The target is a bacterial Fe2OG dioxygenase domain-containing protein.

Target sequence: MKEIVHYSDNTIVIKKLLEDIVCDSLIRESEAVGFDDAPITTSSGPVMRQDIRNNTRVIIDRADMADQMWRLCRDYMFDEFKGRIAIGLNERFRFYRYDKGEQFDWHHDGYYERDNGERSQFTLMFYLNDDYIGGTTDFGEFSITPEKGDALLFWHHQIHRGSPVISGTKYVIRTDVMYSNRT

Starting nanobody (VHH), numbered sequentially along the chain: QVQLQESGGGLVQAGGSLRLSCAVSGSVSNIEIMGWYRQAPGKQREFVASITSEGTTNYRDSVKGRFTISRDNAKNTVYLQMNSLKPEDTAVYYCNAYEDVPTPDGDPIQYWGQGTQVTVSS

The predicted pose of the binder on its target:
């Protein structure tokens, strides 16, 4: 079992969940696909708001990676939450890149819902590097400075931000923990 | 159609107080976070304060202790009590709201108000 750091009832860090070579490979894969500007979501569709978010993103759908990462992290999940049972990861991975000065200001995460009623409740972040300055993941009462290979698990409704990177480049992946109350 | 309407801005002397309000109208399912941002001329818009439906608040450090955010869930309305105002608080204040519904990328739908001017004279 990996070391767990508890920040609040619904927020934990799993230390060194990913090996360094896996993190490096994921950075290379994301750069090979290429990062693009990351919009915010509106009722009229995606809109660029660089005053709120000016990092870059690539979305990669990988069912095989979802299965692999689930096997690594399943023992650390909040198994039952709000009447639902944790069942796996969202195959839709959001890779984020933050260069100097880039941020994603205060927000909460939304959720993903499948046609069969399965829905996400927790955000799972993988930190792929730590050779940057700044770029903390801030919650209201605490900030997290993860190390390469760490995973951050938190309830979608937790208000947080990616603070501005002062120097270097920050790479993180977001997926979600999928839940079902009928399994 | 969803609309956000800010009110309560105006001109005030340094040390004074203002109370902003912002009401969400239209058909919305679930407004989870409401908040305030501000933008001074020639500057980027900045976060001021936010509040969840459960009452959890966050503040920009420079306003902590002077500003208080609150909300009335029954009215879908957010308030910003601004005390001990300083000339550097001068800006257009924007309210926003997040509708927490499923989306393809897992982000909530965002709505933004038109803004209200706050001017603090010395």

All structures here are computed rather than measured, as is every verdict on whether a change strengthens, weakens or preserves binding.

The first design makes the change N58S in CDR2, and against the starting nanobody, our initial reference, predicted binding is a tie. The binder's Asn58 only brushes the target's Trp106, Gly140 and Ile159, and the shorter serine just grazes target Glu141. Neither side chain takes a real hold, which may be why the swap matters so little. The reference keeps its asparagine.

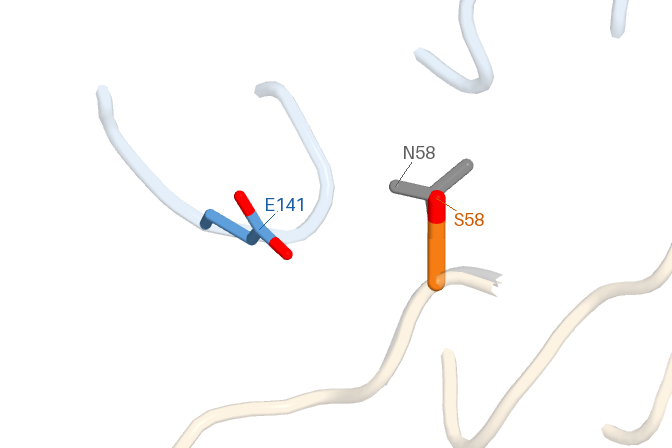
N58S near target Glu141, with the old binder laid onto the new pose, the old side chain in gray, the new one in orange and target residues in blue. Dashes in these pictures mark polar contacts in a single prediction; some don't hold up in repeat predictions, and the text doesn't count them.

G106H, in CDR3, moves predicted binding neither up nor down. The glycine uses its backbone to hydrogen-bond with the target's Gly110 and Arg174. Histidine gives up those bonds and rests against target Arg92 and Tyr112, while nearby binder residues lose contacts, including the salt bridge from Asp105 to target Arg57. There appears to be room for a side chain here, but this one seems to cost as much as it brings, and it is not kept.

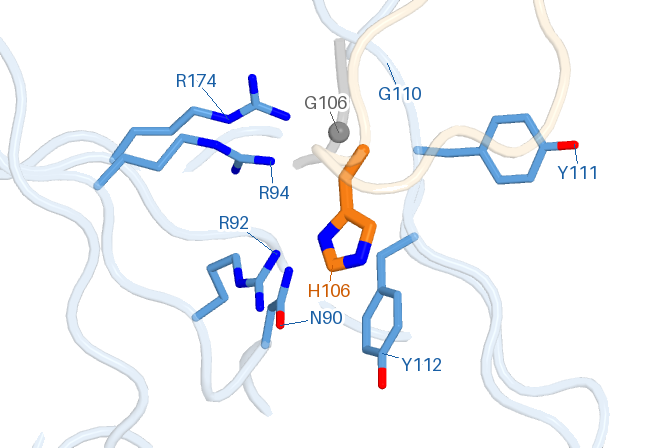
G106H among target residues including Arg92, Gly110, Tyr112 and Arg174.

The V101M/P102I/D107E variant is predicted to be a weaker binder than the reference. Within CDR3, methionine skims target Tyr111 as valine did, and isoleucine takes over proline's contacts with target Tyr111 and Glu113. The longer glutamate keeps the salt bridge to target Arg53 but loses the one to Arg174. The backbone hydrogen bond between binder Thr103 and target Tyr111 also disappears. The loop may sit less well overall, though no single change can be blamed, and all three are dropped.

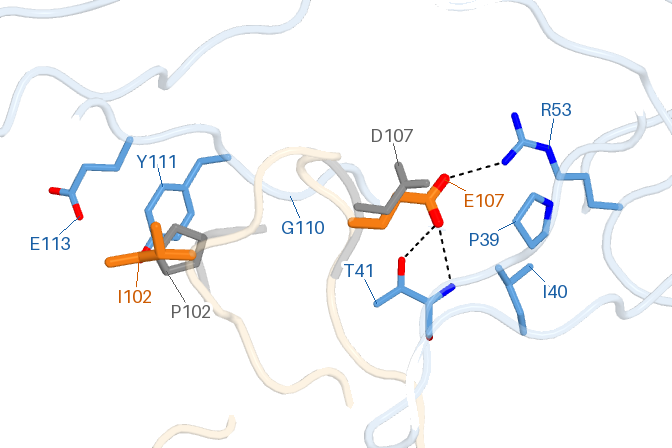
D107E and P102I with target residues including Arg53, Tyr111 and Glu113.

E54Y against the reference comes out even in predicted binding. The binder's Glu54, in CDR2, has no steady partner in the reference, whereas tyrosine lies against target Trp155. Pairing aromatic rings is a common way to bury more surface, but here it brings no clear benefit, so glutamate stays.

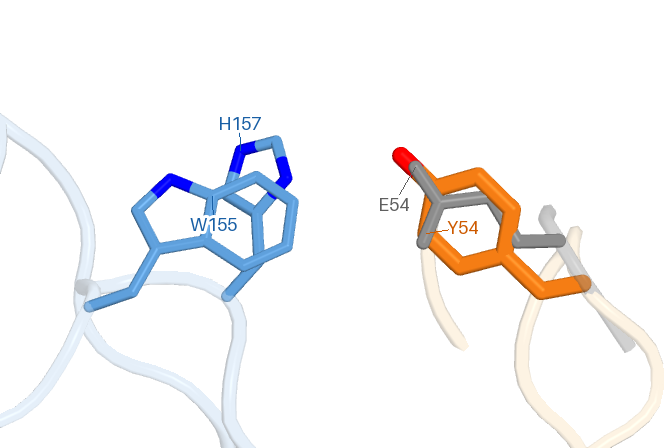
E54Y beside target Trp155 and His157.

With N58Q/P104D, predicted binding goes up. Glutamine carries the same amide as asparagine on a chain one carbon longer. It hydrogen-bonds to the backbone of target Phe139 and Ile159 and leans on Ile159, making contacts that neither asparagine nor serine achieved. Nearby, binder Asp61 gains a backbone hydrogen bond with target Gly140, and binder Glu54 finds a salt bridge with target Lys82.

In CDR3, Asp104 loses the proline's backbone hydrogen bond to target Arg92 and sits only loosely near Arg92 and Arg94, although its charge complements theirs. The contacts make glutamine's reach the more tempting explanation, but the two changes are not tested apart. Both go into the new reference.

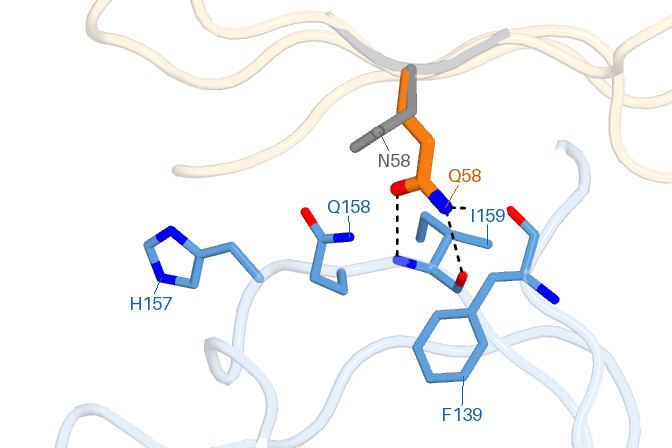
N58Q with target Phe139, His157, Gln158 and Ile159, the old binder laid onto the new pose.

The I109V variant is expected to bind about as well as this reference. The binder's Ile109, in CDR3, covers target Thr42 and Ser43, and the smaller valine retains only Thr42. Its neighbors Gln110 and Tyr111 pick up hydrogen bonds to the same target loop, while some bonds around CDR2 fall away. The position seems to tolerate a little trimming, but the change is not adopted.

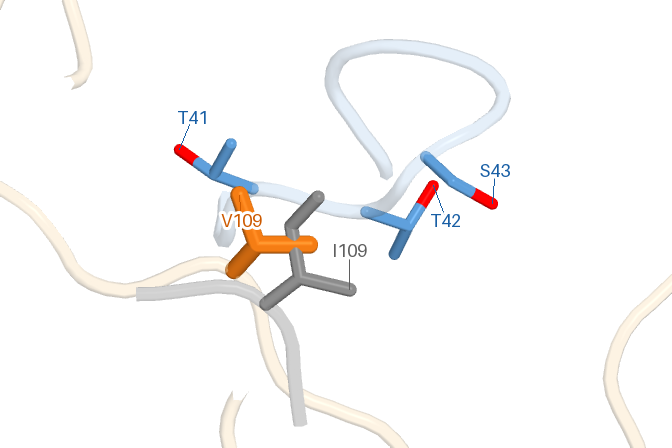
I109V against target Thr41, Thr42 and Ser43.

Setting T52I/I109L against the reference gives another predicted draw. In CDR2, Thr52 lies just at the edge of target Trp155 and His157, and isoleucine settles against Trp155. Leucine at 109 spreads across target Thr41, Thr42 and Ser43. Polar contacts are lost elsewhere, among them the hydrogen bond from binder Asp100 to target His157, perhaps canceling the extra packing. The reference is unchanged.

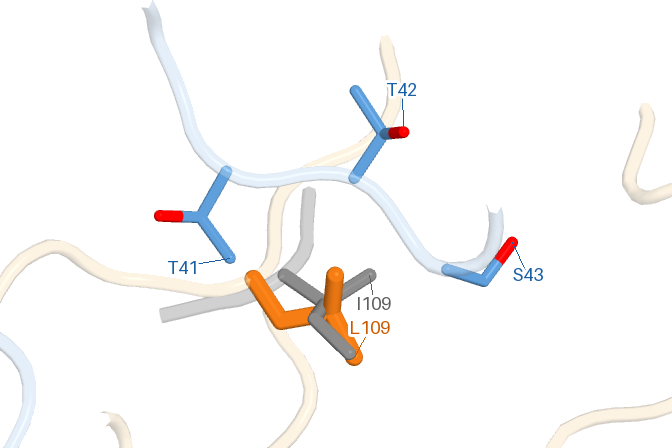
I109L against target Thr41, Thr42 and Ser43.

P102F/D107S leaves predicted binding level. Phenylalanine keeps proline's contact with target Tyr111 and exchanges Glu113 for Tyr112. The binder's Asp107 has a salt bridge with target Arg53 but also sits near the like charge of target Asp109. Serine removes both the attraction and the repulsion, making only light contact with target Thr41, Phe104 and Gly110. This suggests that an acid at 107 is dispensable, though the phenylalanine could be masking a loss. Neither change is carried forward.

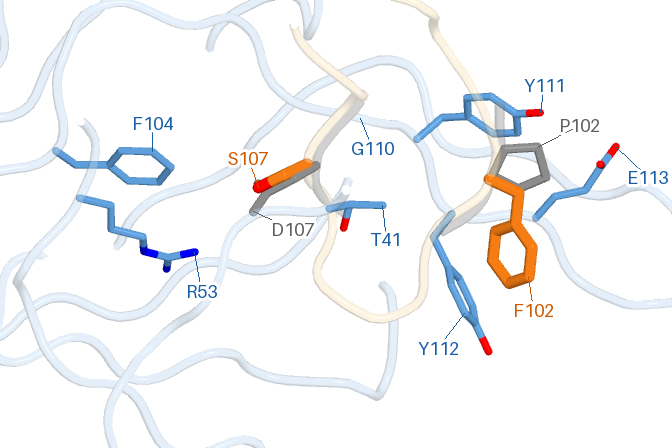
D107S and P102F with target residues including Arg53, Phe104, Tyr111 and Tyr112.

Compared with the reference, E32K/P108H is predicted to bind more weakly. In CDR1, lysine touches target His157 as glutamate did, but with the opposite charge. In CDR3, Pro108 nestles against target His108, Asp109 and Gly110. The histidine replacing it leaves Gly110, reaches target Phe104 and His107, and hydrogen-bonds to the backbone of target His108. Meanwhile, binder Gln58 loses its hold on target Ile159. The charge reversal or the loss of proline's rigidity could be responsible, and both changes are discarded.

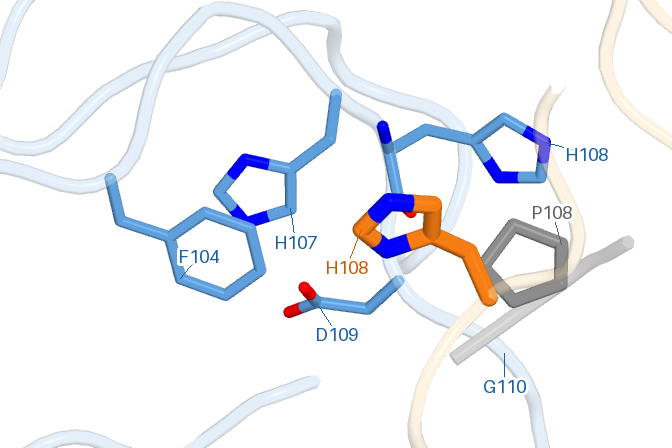
P108H with target Phe104, His107, His108, Asp109 and Gly110.

G106Q versus the reference: the predicted advantage goes to the variant. Glutamine preserves glycine's backbone hydrogen bond with target Gly110, though not the one to Arg174. Its side chain lies along target Arg94 and Tyr112 and hydrogen-bonds to Arg94 and Asp176. An amide can both donate and accept hydrogen bonds, which suits a patch of mixed charge. Histidine also reached Tyr112 without a predicted gain, on an earlier reference, so the benefit plausibly comes from flexible, polar reach more than from bulk. This design becomes the reference.

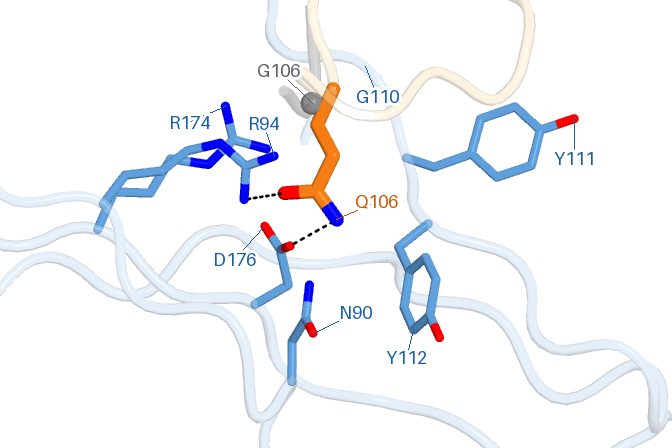
G106Q among target residues including Arg94, Gly110, Tyr112 and Asp176.

Y98F/Q106G/D107E sends predicted binding down. In CDR3, phenylalanine keeps tyrosine's contacts with target His107 and His108 but loses Ile159. Glycine at 106 recovers its backbone bond to target Arg174 and forfeits all of glutamine's side-chain contacts. Position 107, where aspartate now just rests against target Thr41, gains a salt bridge to Arg53 and contact with Phe104 as glutamate. Since G106Q gave a predicted gain by itself, undoing it probably accounts for at least part of the decline. The reference stands.

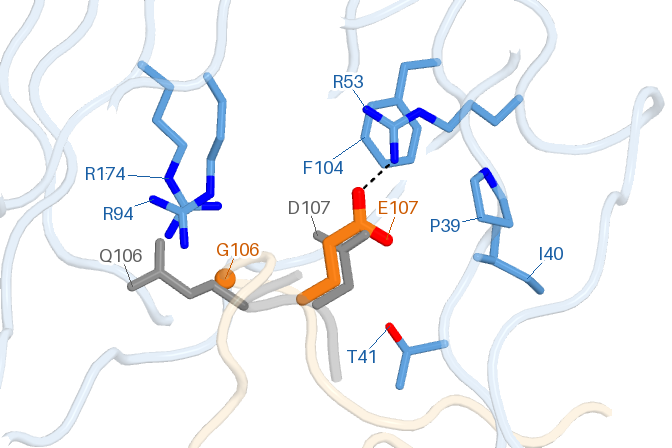
Q106G and D107E with target residues including Thr41, Arg53, Arg94, Phe104 and Arg174.

The S50K/Y59H/P102L variant is predicted to be a far weaker binder than the reference. Beforehand, CDR2's Ser50 sits lightly against target Ile159, its Tyr59 skirts target Gly140 and Glu141, and Pro102 meets target Tyr111. The variant cannot be placed on the target reliably, so there are no new contacts to interpret. A long, charged lysine beside hydrophobic Ile159 is one suspect, but that is only a guess. None of these changes is kept.

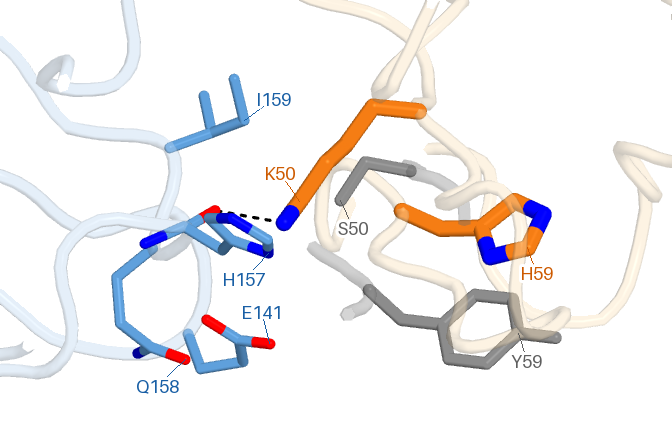
S50K and Y59H with target Glu141, His157, Gln158 and Ile159.

Between Y98Q/D107P/I109Y and the reference, the prediction favors the variant. Gln98 gives up tyrosine's contacts with target His107 and Ile159 but stays against His108 and adds a hydrogen bond to it. Pro107 tucks against target Phe104 and His107, and its backbone hydrogen-bonds to target Thr41. Its nonpolar ring suits those aromatic neighbors and may stiffen CDR3. Tyr109 covers target Thr41 and Thr42, letting go of Ser43.

The surroundings adjust too. Binder Gln106 leaves target Arg94, Gly110 and Asp176 for a hydrogen bond with Thr41, so its earlier partners appear not to be essential. Binder Tyr59 and Thr103 gain backbone hydrogen bonds with target Glu141 and Tyr111, respectively. The credit belongs to the three changes together, and all enter the new reference.

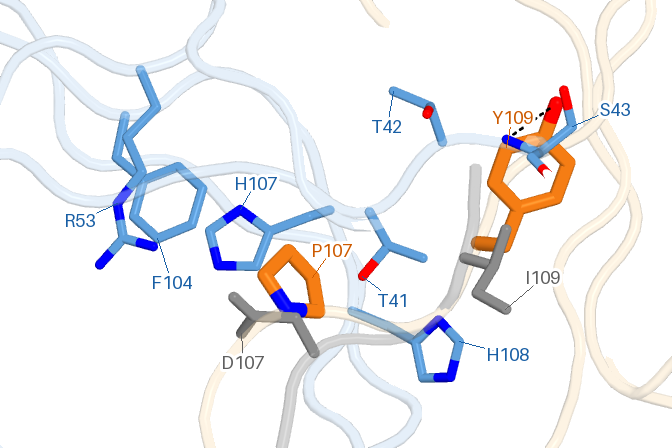
D107P and I109Y with target residues including Thr41, Thr42, Phe104 and His107.

For E32S/D104L/Q106I, the predicted direction of binding is downward. Serine loosens glutamate's contact with target His157. In the reference, binder Asp104 now forms a salt bridge with target Arg92 and a backbone hydrogen bond to Arg94. Leucine loses both, merely resting against Arg92 and Tyr112. Isoleucine at 106 retains contact with target Pro39, Ile40 and Thr41 and adds Pro46, but loses the hydrogen bond to Thr41. Greasy contact seems a poor substitute for these polar bonds, although the serine may contribute. The design is set aside.

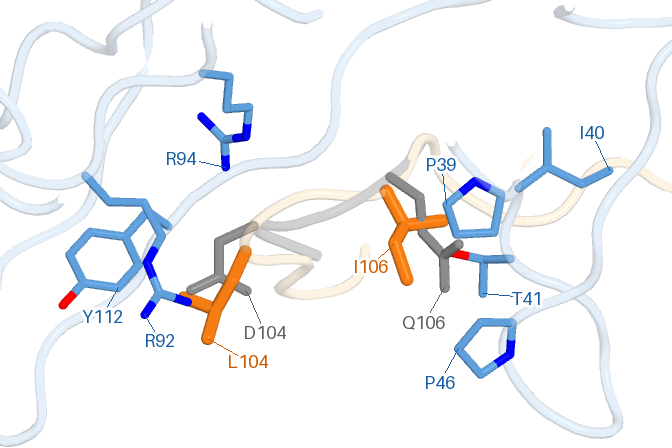
Q106I and D104L with target residues including Pro39, Thr41, Arg92 and Arg94.

T52N/P102L is expected to bind less well than the reference. The binder's Thr52, by now in contact with target Trp155, becomes an asparagine that hydrogen-bonds to target His157 instead. Leucine at 102 keeps target Tyr111 and adds Glu113, while binder Pro107 loses its backbone bond to target Thr41. Losing the tryptophan contact or reshaping CDR3 might matter, but the contacts give no clear answer. Neither change is retained.

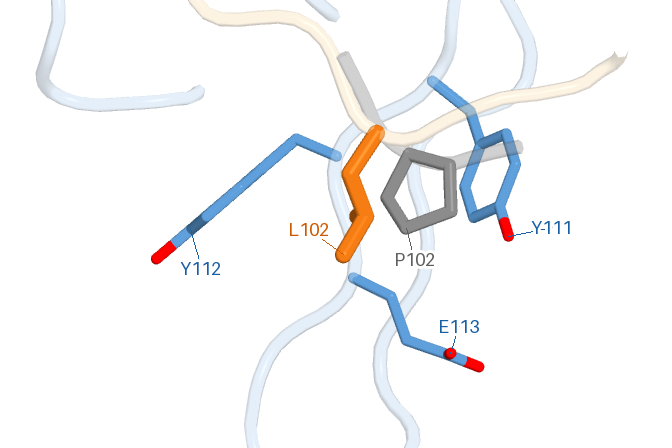
P102L with target Tyr111, Tyr112 and Glu113.

E32S/Y59H/V101F against the reference shows a large predicted advantage for the reference. Ser32 trades glutamate's contact with target His157 for a hydrogen bond to target His108. His59 loses tyrosine's backbone hydrogen bond with target Glu141 and only hovers near Gly140 and Glu141. Phe101 reaches target Thr41, whereas valine lightly touched Gly110 and Tyr111. These modest differences do not readily explain so large a fall. Y59H appears in both of the steepest predicted drops, which makes it suspect, but it is never tested alone. The reference again stays in place.

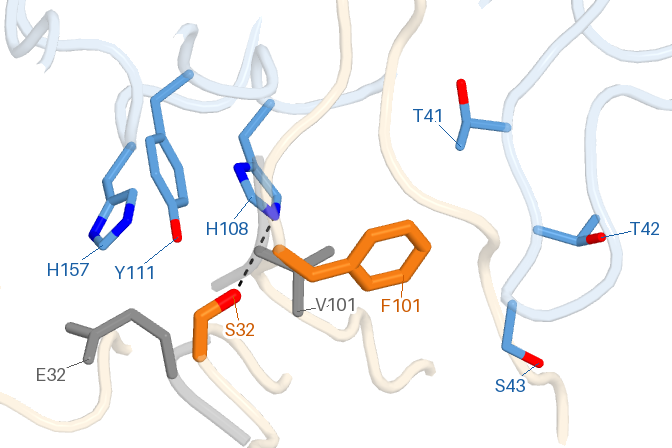
V101F and E32S with target residues including Thr41, His108, Tyr111 and His157.

The best design overall therefore carries N58Q/Y98Q/P104D/G106Q/D107P/I109Y. It is predicted to bind far better than the starting nanobody, and its interface is modeled with confidence.

Final sequence: QVQLQESGGGLVQAGGSLRLSCAVSGSVSNIEIMGWYRQAPGKQREFVASITSEGTTQYRDSVKGRFTISRDNAKNTVYLQMNSLKPEDTAVYYCNAQEDVPTDDQPPYQYWGQGTQVTVSS

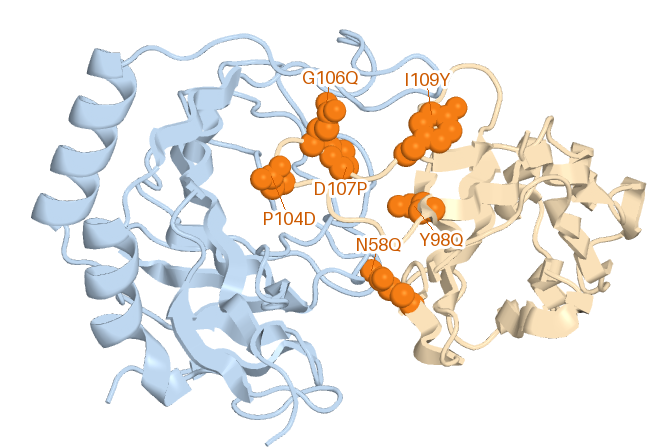
The whole final complex, with the target in pale blue, the binder in pale orange and the side chains that differ from the start as orange spheres.

The predictions favor a binder whose CDR3 engages both the target's Pro39 to Thr42 loop and its Phe104 to Tyr112 stretch. The clearest single preference is for a flexible, polar glutamine at binder position 106. Changes favored in combination put an acid at 104 facing target Arg92, a hydrogen-bonding amide at 98 beside target His108, a proline at 107 against target Phe104 and His107, and a tyrosine at 109 over target Thr41 and Thr42. Position 109 also tolerates aliphatic side chains.

Outside CDR3, the models favor an amide at binder position 58 long enough to reach the backbone of target Phe139 and Ile159. Binder Tyr59, Asp61 and Lys64 hold the target's Gly140 and Glu141, while the framework aromatics Tyr37 and Phe47 meet target Trp106.

Extra hydrophobic contact with target Trp155 brings no predicted gain, and an acid at binder position 107 looks unnecessary. On the evidence of combined changes only, the predictions argue against hydrophobic replacements at 104 and 106, against giving up the binder's Glu32 or Pro108, and most strongly against the designs that put histidine at 59, including the one with lysine at 50.